# Protease II nanobody: design notes

Target: Protease II from Enterobacteriaceae (possibly one domain of it).

Target sequence: MGGMAITPDNTIMALAEDFLSRRQYGIRFRNLETGNWYPELLDNVEPSFVWANDSWTFYYVRKHPVTLLPYQVWRHAIGTPASQDKLIYEKKTIPITSACIKRPRSTM

Starting nanobody, numbered sequentially along the chain rather than by an antibody scheme: QVQLVESGGGLVQAGGSLRLSCAASGASSIAIVDTWFRQAPGKEREFVAAVESEGGSTTYLPSVKGRFTISRDNAKNTVYLQMSSLKPEDTAVYYCGGIYLDLDDYGGLEAYWGQGTQVTVSS

Computed backbone of the complex, before any changes:
């Protein structure tokens, strides 16, 4: 289990689980009022995610497919297919100068 | 320490229009304001509208589609909600929302919302 977040209205839990390796998380959602799981799965994610205050909008981070570093933030509407998720931010990496500067930021 | 401040609410007659705005201020990395939601008296908070940072596409609550328009000024880090053909059922406190992020730090994603601005639509 890589993390958990509950909606502000306490009705839905997001749960991140590591499937095949410590680096490959998936997020599933559980309705806490019924005990049932929502059908969608968000995969290839970082365990970095938050609920918006409407208890319906969910933000999560995806990893770059080659570098495996976090690079995109997506928005998910609960109960909809993951294929309908919307990209809201993509990190513009890697001019050579930016790569030299940015690597020390994450772990000083 | 991102702060979101909504403005533009007020009292308006049914059929009227209002323009809400929301500006983000505060901490340094990336603050993206992209949504509006609302809460009417005695009801749960609900999604109203969102705008995509890429391509400018928009998403709306079905009951407001065609009447409300969300837009974003990236240079000012400000999101707007143009409301027209207002109905008494649109009466609510309106909140803008968004995220603060630092993708170089695994703990750098937080959701933020403002204090809200009251919209009252009289019949």
């Amino acid at each position: 289990m890589g993390g958990m977040a509950i909606t502000p209205d306490n009705t839905i839990m997001a749960l991140a689980e590591d499937f095949l390796s410590r680096r490959q998380y998936g997020i599933r959602f559980r309705n806490l009022e019924t005990g049932n799981w929502y059908p969608e799965l968000l995969d290839n994610v970082e365990p970095s995610f938050v609920w918006a205050n409407d208890s319906w909008t969910f933000y999560y981070v995806r990893k770059h497919p080659v570098t495996l570093l976090p690079y995109q933030v997506w928005r998910h509407a609960i109960g909809t297919p993951a294929s309908q998720d919307k990209l809201i931010y993509e990190k513009k990496t890697i001019p050579i100068t930016s790569a030299c500067i940015k690597r020390p930021r994450s772990t000083m | 320490q991102v702060q979101l401040v909504e403005s533009g609410g007020g009292l308006v007659q049914a059929g009227g229009s209002l323009r809400l705005s929301c500006a983000a201020s505060g901490a340094s990395s990336i603050a993206i304001v992209d949504t509006w939601f609302r809460q009417a008296p005695g009801k749960e908070r609900e999604f109203v509208a969102a705008v995509e940072s890429e391509g400018g596409s928009t998403t709306y609550l079905p009951s407001v589609k065609g009447r409300f328009t969300i837009s974003r000024d990236n240079a000012k880090n400000t999101v707007y909600l143009q409301m027209s053909s207002l109905k008494p059922e649109d009466t609510a406190v309106y909140y803008c929302g968004g995220i603060y992020l630092d993708l170089d730090d695994y703990g750098g994603l937080e959701a933020y919302w403002g204090q809200g601005t009251q919209v009252t639509v009289s019949s």

Every structure and every binding outcome on this page was computed; none was measured.

## Trial 1: L109F/A111P

Here L109F/A111P sharply lowered predicted binding, so the starting design stayed the running best. Both residues sit in CDR3. In the starting design, the binder's L109 packed on the target's F49 and V50, and A111 packed on V50. The variant gave no binding arrangement that could be trusted, so its new contacts can't be read. Phenylalanine is bulkier than leucine and may have fitted this patch less well, but A111P changed at the same time and the two effects can't be separated.

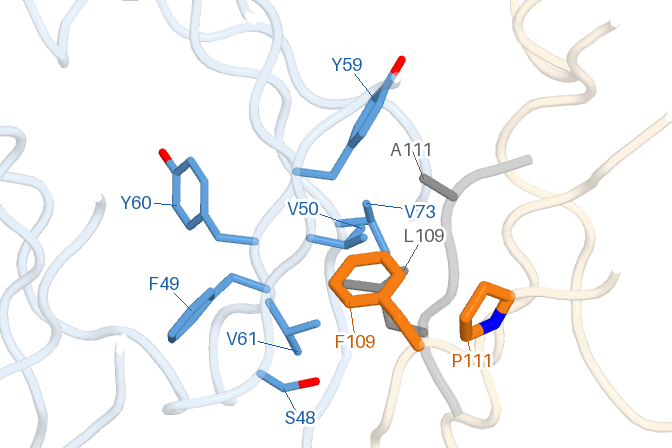
Close-up of L109F/A111P with the old side chains in gray, the new ones in orange and target residues, including F49 and V50, in blue. The close-ups each come from a single predicted structure, whose polar contacts are dashed; the text counts only contacts that most of the models share.

## Trial 2: I32Q/D104Q/L109R

The I32Q/D104Q/L109R variant's predicted affinity for the target decreased sharply, and the running best was unchanged. I32, in CDR1, had packed on the target's Y89, and L109, in CDR3, on F49 and V50. D104, also in CDR3, had no steady contact to lose. No dependable placement emerged for the variant. A likely reason is polarity: glutamine at 32 and a charged arginine at 109 both replaced hydrophobic side chains that had faced largely hydrophobic parts of the target.

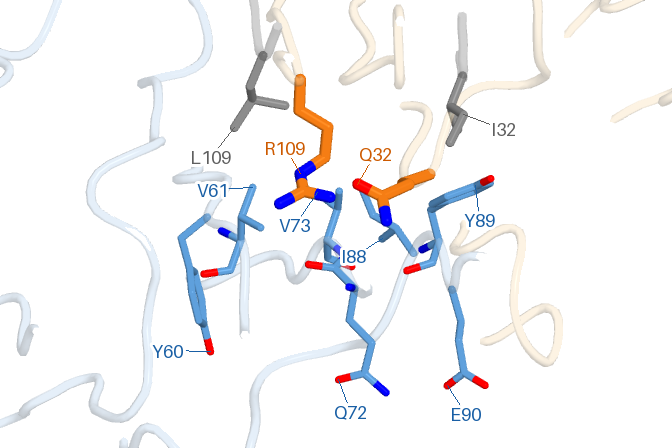
Close-up of L109R and I32Q, with the variant laid onto the earlier design's pose, near the target's V73, I88 and Y89.

## Trial 3: I32Y/I99F

I32Y/I99F, compared with the running best, was predicted to reduce affinity for the target, and was not carried forward. The binder's I32 (CDR1) had packed on the target's Y89, while I99 (CDR3) had packed on Y59, V73 and I88. The model could not place the variant with confidence. Both edits swapped isoleucine for a larger aromatic residue, and the added size may have been hard to accommodate. Which of the two mattered more is unknown.

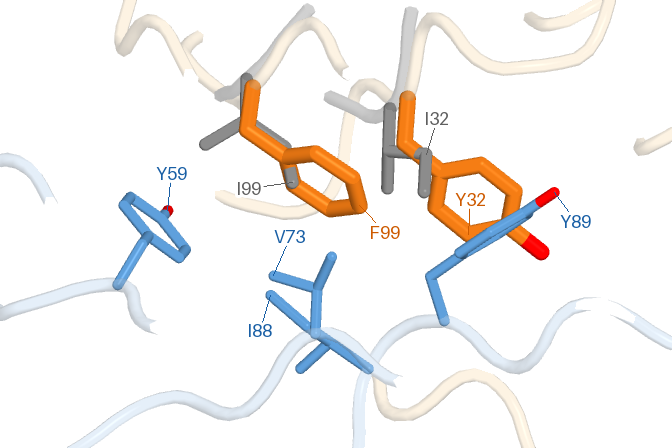
Close-up of I99F and I32Y beside the target's Y59, V73, I88 and Y89.

## Trial 4: G98E/Y106H

Status of G98E/Y106H: predicted affinity was retained from the running best, with no gain to justify a change, so the starting design was kept. Both positions are in CDR3. Y106 had made a backbone hydrogen bond to the target's S48 and packed on P70; H106 only grazed E46 and P70. G98 had brushed Y59, and E98 held no steady contact.

Elsewhere, the binder's D34 lost its hydrogen bond and packing with Y59 and its salt bridge with R75. In exchange, I32 packed on V73, V33 packed on Y59, and E52 formed a salt bridge with K86. These gains may have offset the losses.

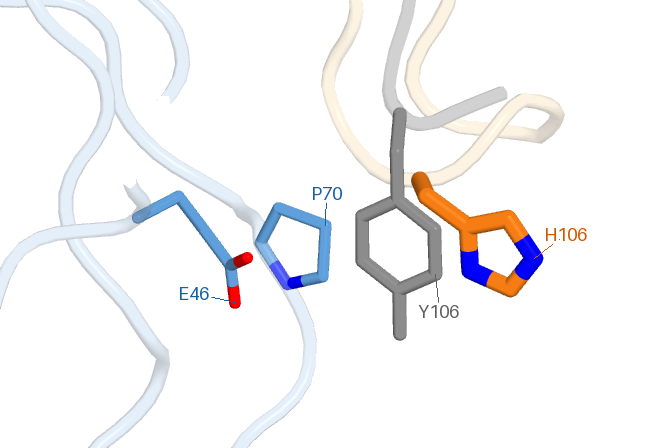
Close-up of Y106H near the target's E46 and P70.

## Trial 5: V33M/E54R/A111Q

Here V33M/E54R/A111Q raised predicted binding, and the variant became the new running best. V33 (CDR1) had made no steady contact, but M33 packed on the target's Y59. E54 (CDR2) had only brushed K92, whereas R54 packed on I88. In CDR3, Q111 gave up A111's packing on V50.

The whole binder also shifted. I32 exchanged Y89 for Y59 and V73, E52 gained a hydrogen bond to Y59, and D34 lost its hydrogen bond and packing there. The longer side chains at 33 and 54 probably helped by adding contact surface, though the three edits were never tested apart.

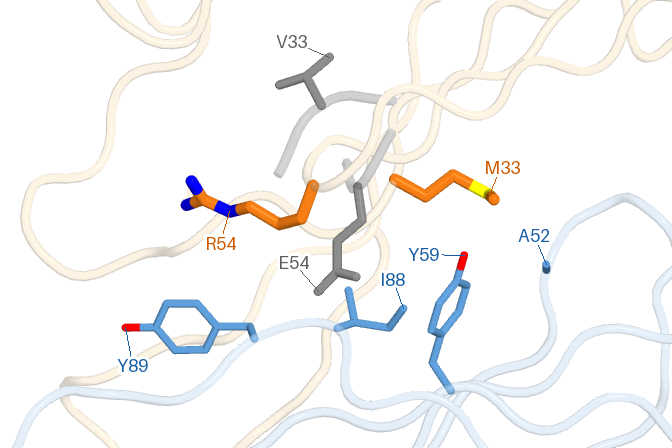
Close-up of E54R and V33M, with the old binder laid onto the new pose, near the target's A52, Y59, I88 and Y89.

## Trial 6: I30A/E52L

The I30A/E52L variant's predicted affinity for the target decreased by a large margin, leaving the Trial 5 design as the running best. In that design, the binder's I30 (CDR1) packed on the target's Y89. E52 (CDR2) did more: it hydrogen-bonded to Y59, packed on Y59 and R75, and formed a salt bridge with R75. The variant had no reliable predicted placement. Leucine carries no charge to pair with R75, which may explain much of the drop, although I30A also removed hydrophobic bulk.

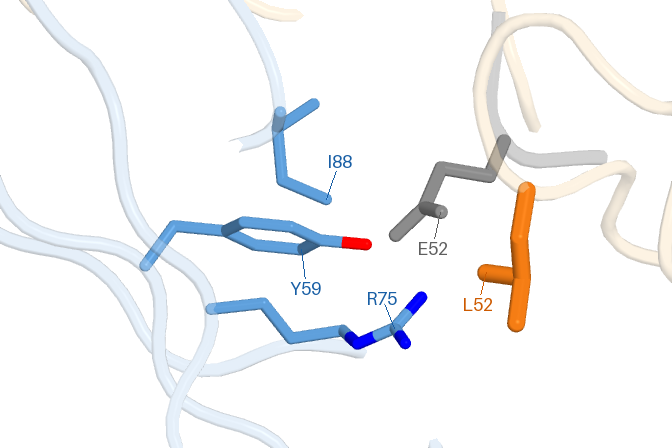
Close-up of E52L, with the variant laid onto the earlier design's pose, near the target's Y59, R75 and I88.

## Trial 7: I99M/G108A

I99M/G108A, compared with the running best, was predicted to reduce affinity for the target, so neither edit was kept. Both lie in CDR3. M99 packed on the target's V50 and Y59, just as I99 had, and A108 grazed S48 much as G108 had. The binder's L109 even gained packing on F49. The listed contacts therefore do not explain the loss.

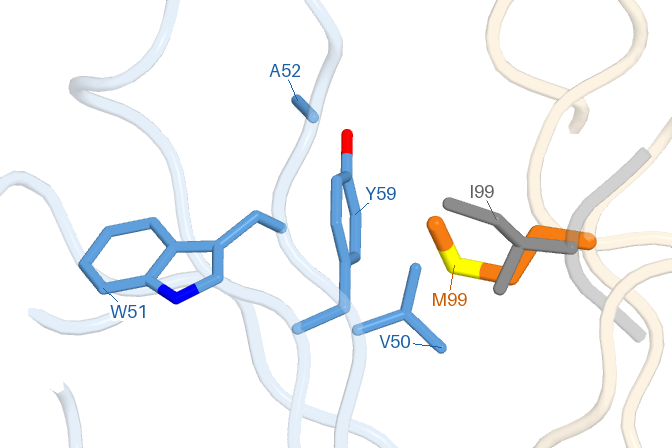
Close-up of I99M beside the target's V50, W51, A52 and Y59.

## Trial 8: I32L/R54L/L109F

Status of I32L/R54L/L109F: predicted affinity diminished versus the running best, which remained the Trial 5 design. L32 (CDR1) kept the packing on the target's Y59 but lost I32's contact with V73. L54 (CDR2) still packed on I88. In CDR3, F109 spread over S48, F49, V50, Y59, Y60, V61 and V73, but the backbone hydrogen bond that L109 had made to S48 was gone.

The binder shifted again. T35 gained packing on N53, I99 on A52 and Y106 on P70, while E52 stopped packing on Y59. Broad contact at 109 was evidently not enough, and the larger phenylalanine may have disturbed the surrounding fit.

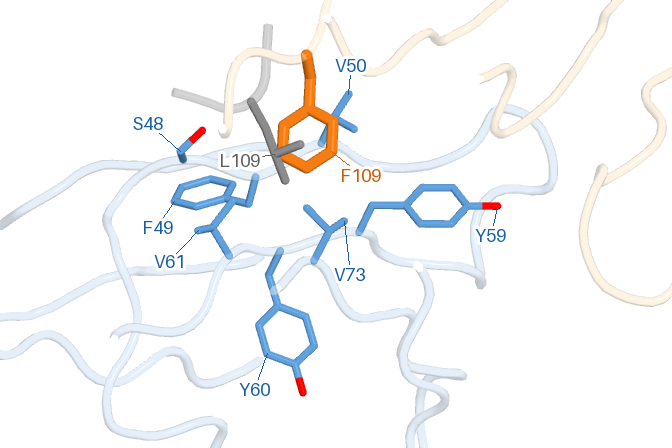
Close-up of L109F among the target's S48, F49, V50, Y59, Y60, V61 and V73.

## Trial 9: M33V/G107L

Here M33V/G107L sharply lowered predicted binding, and the running best kept M33 and G107. M33V restored the valine of the starting design in CDR1, where M33 had been packing on the target's Y59. G107, in CDR3, had only grazed P70. No trustworthy arrangement was found for the variant. Valine's smaller side chain may have offered less surface to Y59, but the part played by L107 can't be told apart from it.

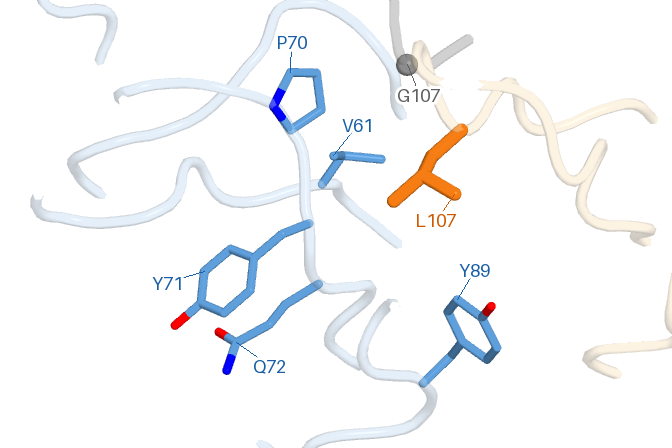
Close-up of G107L near the target's V61, P70, Y71, Q72 and Y89.

## Trial 10: L101W/L109A

The L101W/L109A variant's predicted affinity for the target decreased greatly, and the edits were dropped. Both are in CDR3. L101 had packed on the target's V73 and Y89. L109 had made a backbone hydrogen bond to S48 and packed on V50, Y59, Y60, V61 and V73. The variant's position on the target was too uncertain to interpret. Alanine is much smaller than leucine and probably left part of that hydrophobic area uncovered, while the bulk of W101 may have added to the problem.

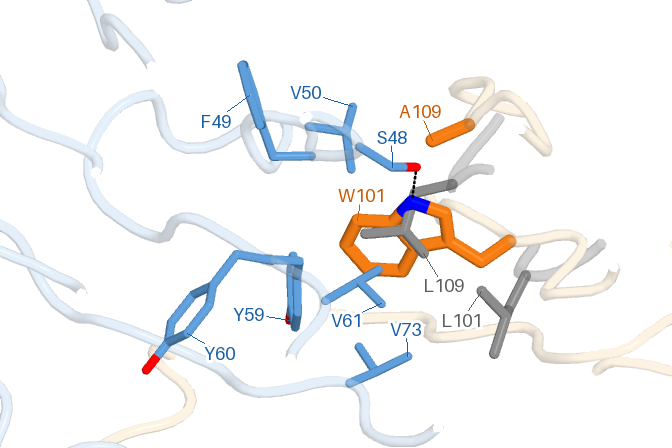
Close-up of L101W and L109A near the target's V50, Y59, Y60, V61 and V73.

## Trial 11: L109Q/D105E

L109Q/D105E, compared with the running best, was predicted to reduce affinity for the target, and by a large margin. The running best did not change. L109 was the CDR3 residue with the wide hydrophobic contact on V50, Y59, Y60, V61 and V73, plus its backbone hydrogen bond to S48. D105, also in CDR3, merely brushed the target's P70, and D105E preserved its negative charge. The variant could not be placed confidently. Polar glutamine in a mostly hydrophobic setting is the likelier weakness, though not an isolated one.

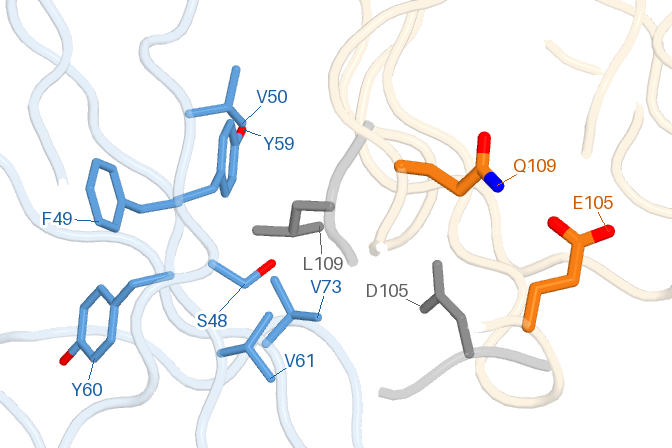
Close-up of L109Q and D105E, with the variant laid onto the earlier design's pose, near the target's V50, Y59, Y60, V61 and V73.

## Trial 12: I32T/R54K/D105Q

Status of I32T/R54K/D105Q: predicted affinity diminished greatly versus the running best, so all three edits were set aside. I32 (CDR1) had packed on the target's Y59 and V73, R54 (CDR2) on I88, and D105 (CDR3) had barely met P70. The variant yielded no firm placement. Threonine is smaller and more polar than isoleucine, so weaker packing by the binder at 32 is a plausible cause. R54K kept the positive charge and D105Q removed a negative one, but their separate effects are unknown.

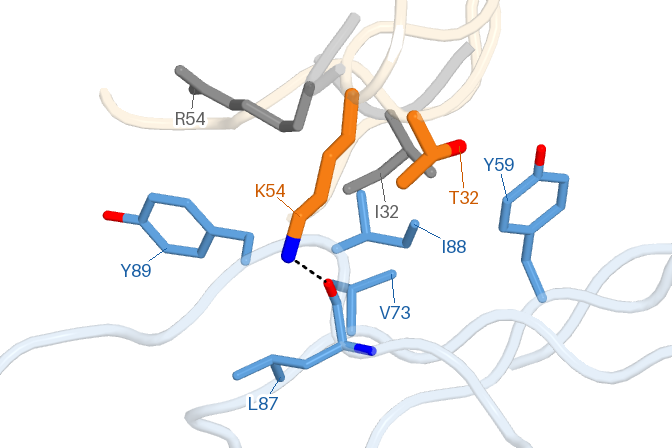
Close-up of I32T and R54K near the target's Y59, V73, L87, I88 and Y89.

## Trial 13: L103Q/L109Q

Here L103Q/L109Q sharply lowered predicted binding, and the running best stood. Both edits put a polar glutamine in place of a CDR3 leucine. L103 had touched the target's Y89 and K91 only lightly, whereas L109 had packed broadly on V50, Y59, Y60, V61 and V73 and hydrogen-bonded through its backbone to S48. The variant's binding arrangement was unreliable. Lost hydrophobic character probably mattered, most plausibly at 109 given its wider contact.

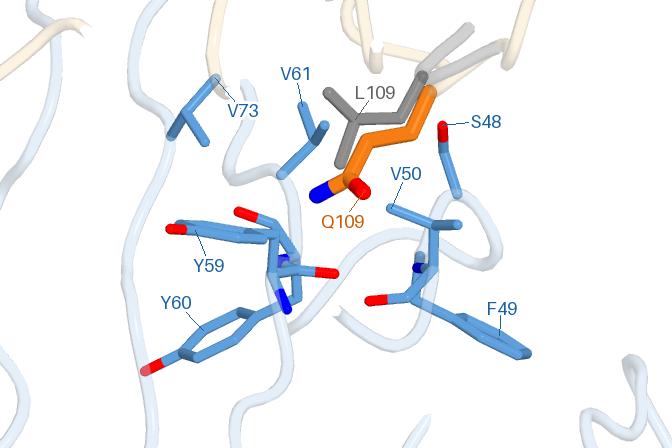
Close-up of L109Q, with the variant laid onto the earlier design's pose, near the target's F49, V50, Y59, Y60, V61 and V73.

## Trial 14: L101N/D105A

The L101N/D105A variant's predicted affinity for the target decreased, and it was not carried forward. In CDR3, N101 still packed on the target's V73 and Y89, as L101 had. A105 lost D105's faint contact with P70. L103 gained packing on V61, Y71 and Q72, but in CDR2 E52 no longer packed on Y59 and R54 no longer packed on I88. Polar asparagine may suit the hydrophobic V73 less well than leucine, even with the contact kept.

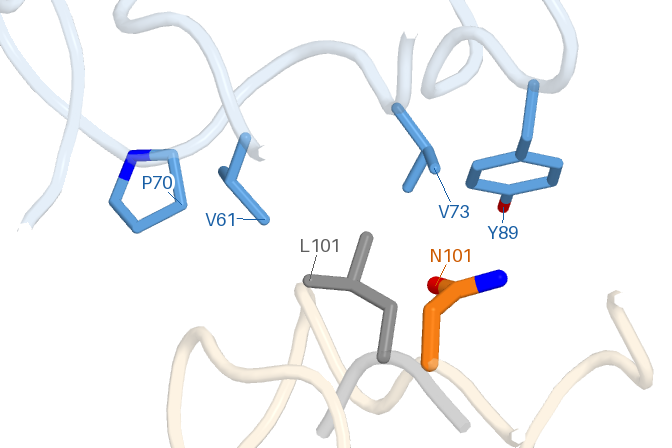
Close-up of L101N near the target's V61, P70, V73 and Y89.

## Trial 15: I32L/D105N/L109F

I32L/D105N/L109F, compared with the running best, was predicted to reduce affinity for the target, so the Trial 5 design remained in place. L32 kept Y59 but lost V73, and N105 had no steady contact. F109 packed on the target's F49, V50, Y59, Y60, V61 and V73, without L109's backbone hydrogen bond to S48.

T35 gained packing on N53, F47 on D54 and I99 on A52, while E52 lost its packing on Y59. As in Trial 8, the greater size of phenylalanine may have cost more than its added contact returned, but I32L was present both times.

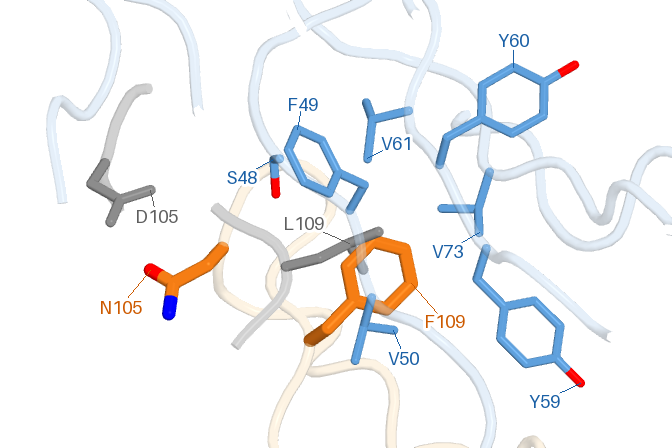
Close-up of L109F and D105N near the target's S48, F49, V50, Y59, Y60, V61 and V73.

## Trial 16: Y106R/L109A

Status of Y106R/L109A: predicted affinity diminished greatly versus the running best, and both CDR3 edits were discarded. Y106 had only grazed the target's P70 in this design, while L109 had held the broad patch from V50 to V73 and the backbone hydrogen bond to S48. The model reached no settled placement. The loss of leucine's bulk at 109 is the more likely cause, though the new positive charge at 106 can't be excluded.

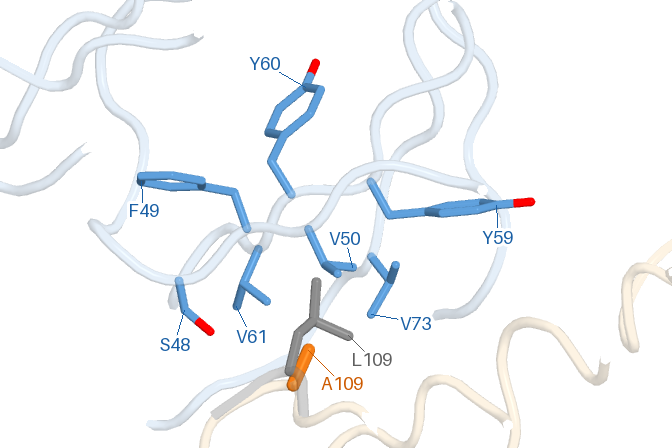
Close-up of L109A, with the variant laid onto the earlier design's pose, near the target's V50, Y59, Y60, V61 and V73.

## Trial 17: G107D/G108A

Here G107D/G108A raised predicted binding, and the variant became the new running best. Both edits are in CDR3. G107 had brushed the target's P70, while D107 lightly touched S48; A108 stayed at the edge of S48, as G108 had. The binder's I99 also gained packing on A52. These changes are too small to account for the improvement with any confidence, and the two edits were not separated.

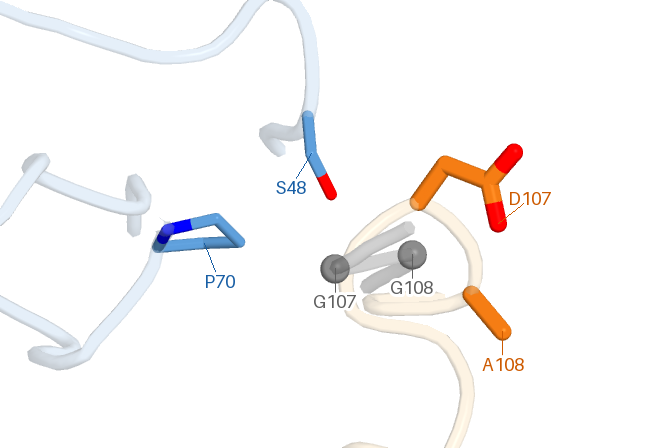
Close-up of G107D and G108A near the target's S48 and P70.

## Trial 18: S28T/A31G

The S28T/A31G variant's predicted affinity for the target increased, and it replaced the Trial 17 design as the running best. Both residues are in CDR1, and neither touched the target steadily before or after the edits. The one recorded gain lay elsewhere: D107, in CDR3, formed a backbone hydrogen bond to the target's S48. That bond may have contributed, but the contacts do not show how edits at 28 and 31 would have produced it.

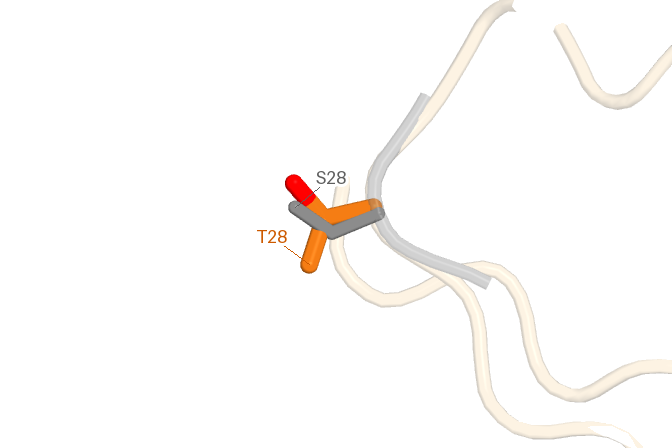
Close-up of S28T, where no target residue is close enough to be drawn.

## Overall best

The Trial 18 design finished as the overall best, with predicted binding far better than the start's. It carries S28T/A31G/V33M/E54R/G107D/G108A/A111Q, and confidence in its modelled interface is moderate.

Final sequence: QVQLVESGGGLVQAGGSLRLSCAASGATSIGIMDTWFRQAPGKEREFVAAVESRGGSTTYLPSVKGRFTISRDNAKNTVYLQMSSLKPEDTAVYYCGGIYLDLDDYDALEQYWGQGTQVTVSS

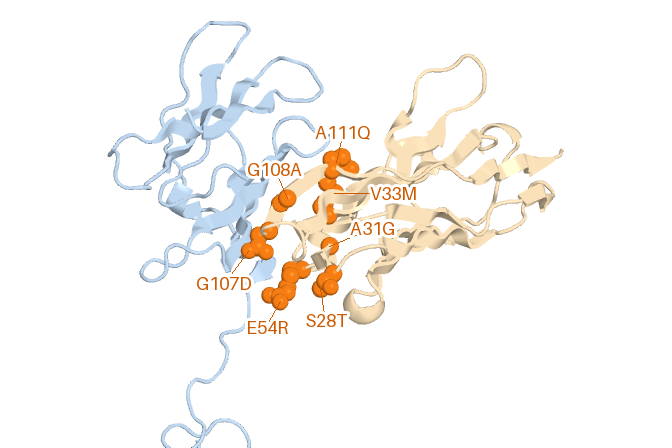
The whole final complex, with the target in pale blue, the binder in pale orange and the side chains that differ from the start shown as orange spheres.

## What this target wants from a binder

The predictions favor a hydrophobic core built from CDR1 and CDR3, with charged residues placed beside it. L109 is the clearest anchor. It packs on the target's V50, Y59, Y60, V61 and V73, and its backbone bonds to S48. Phenylalanine, arginine, alanine and glutamine all fared worse there, always alongside other edits, so a medium-sized hydrophobic side chain looks safest.

Isoleucine is favored at 32, against Y59 and V73; glutamine, tyrosine, leucine and threonine all appeared in weaker variants. Isoleucine also looks preferable at 99, where phenylalanine and methionine accompanied losses. G108A, methionine's partner in one loss, later appeared in an improved design. Leucine is the better-supported choice at 101, since tryptophan and asparagine both came with declines. M33 adds packing on A52 and Y59, and I30 packs on Y89.

Charge seems useful where it has a partner. E52 pairs with the target's R75 and hydrogen-bonds to Y59, and the variant that lost this acid fell sharply. In the final model, D107 forms a salt bridge with K91, while R54 contributes packing on I88.

What to avoid, on these predictions, is polarity or charge at 109, extra aromatic bulk at 32 and 99, and loss of the acid at 52. Most of this rests on combined edits, so single changes at these positions would be the most informative next comparison.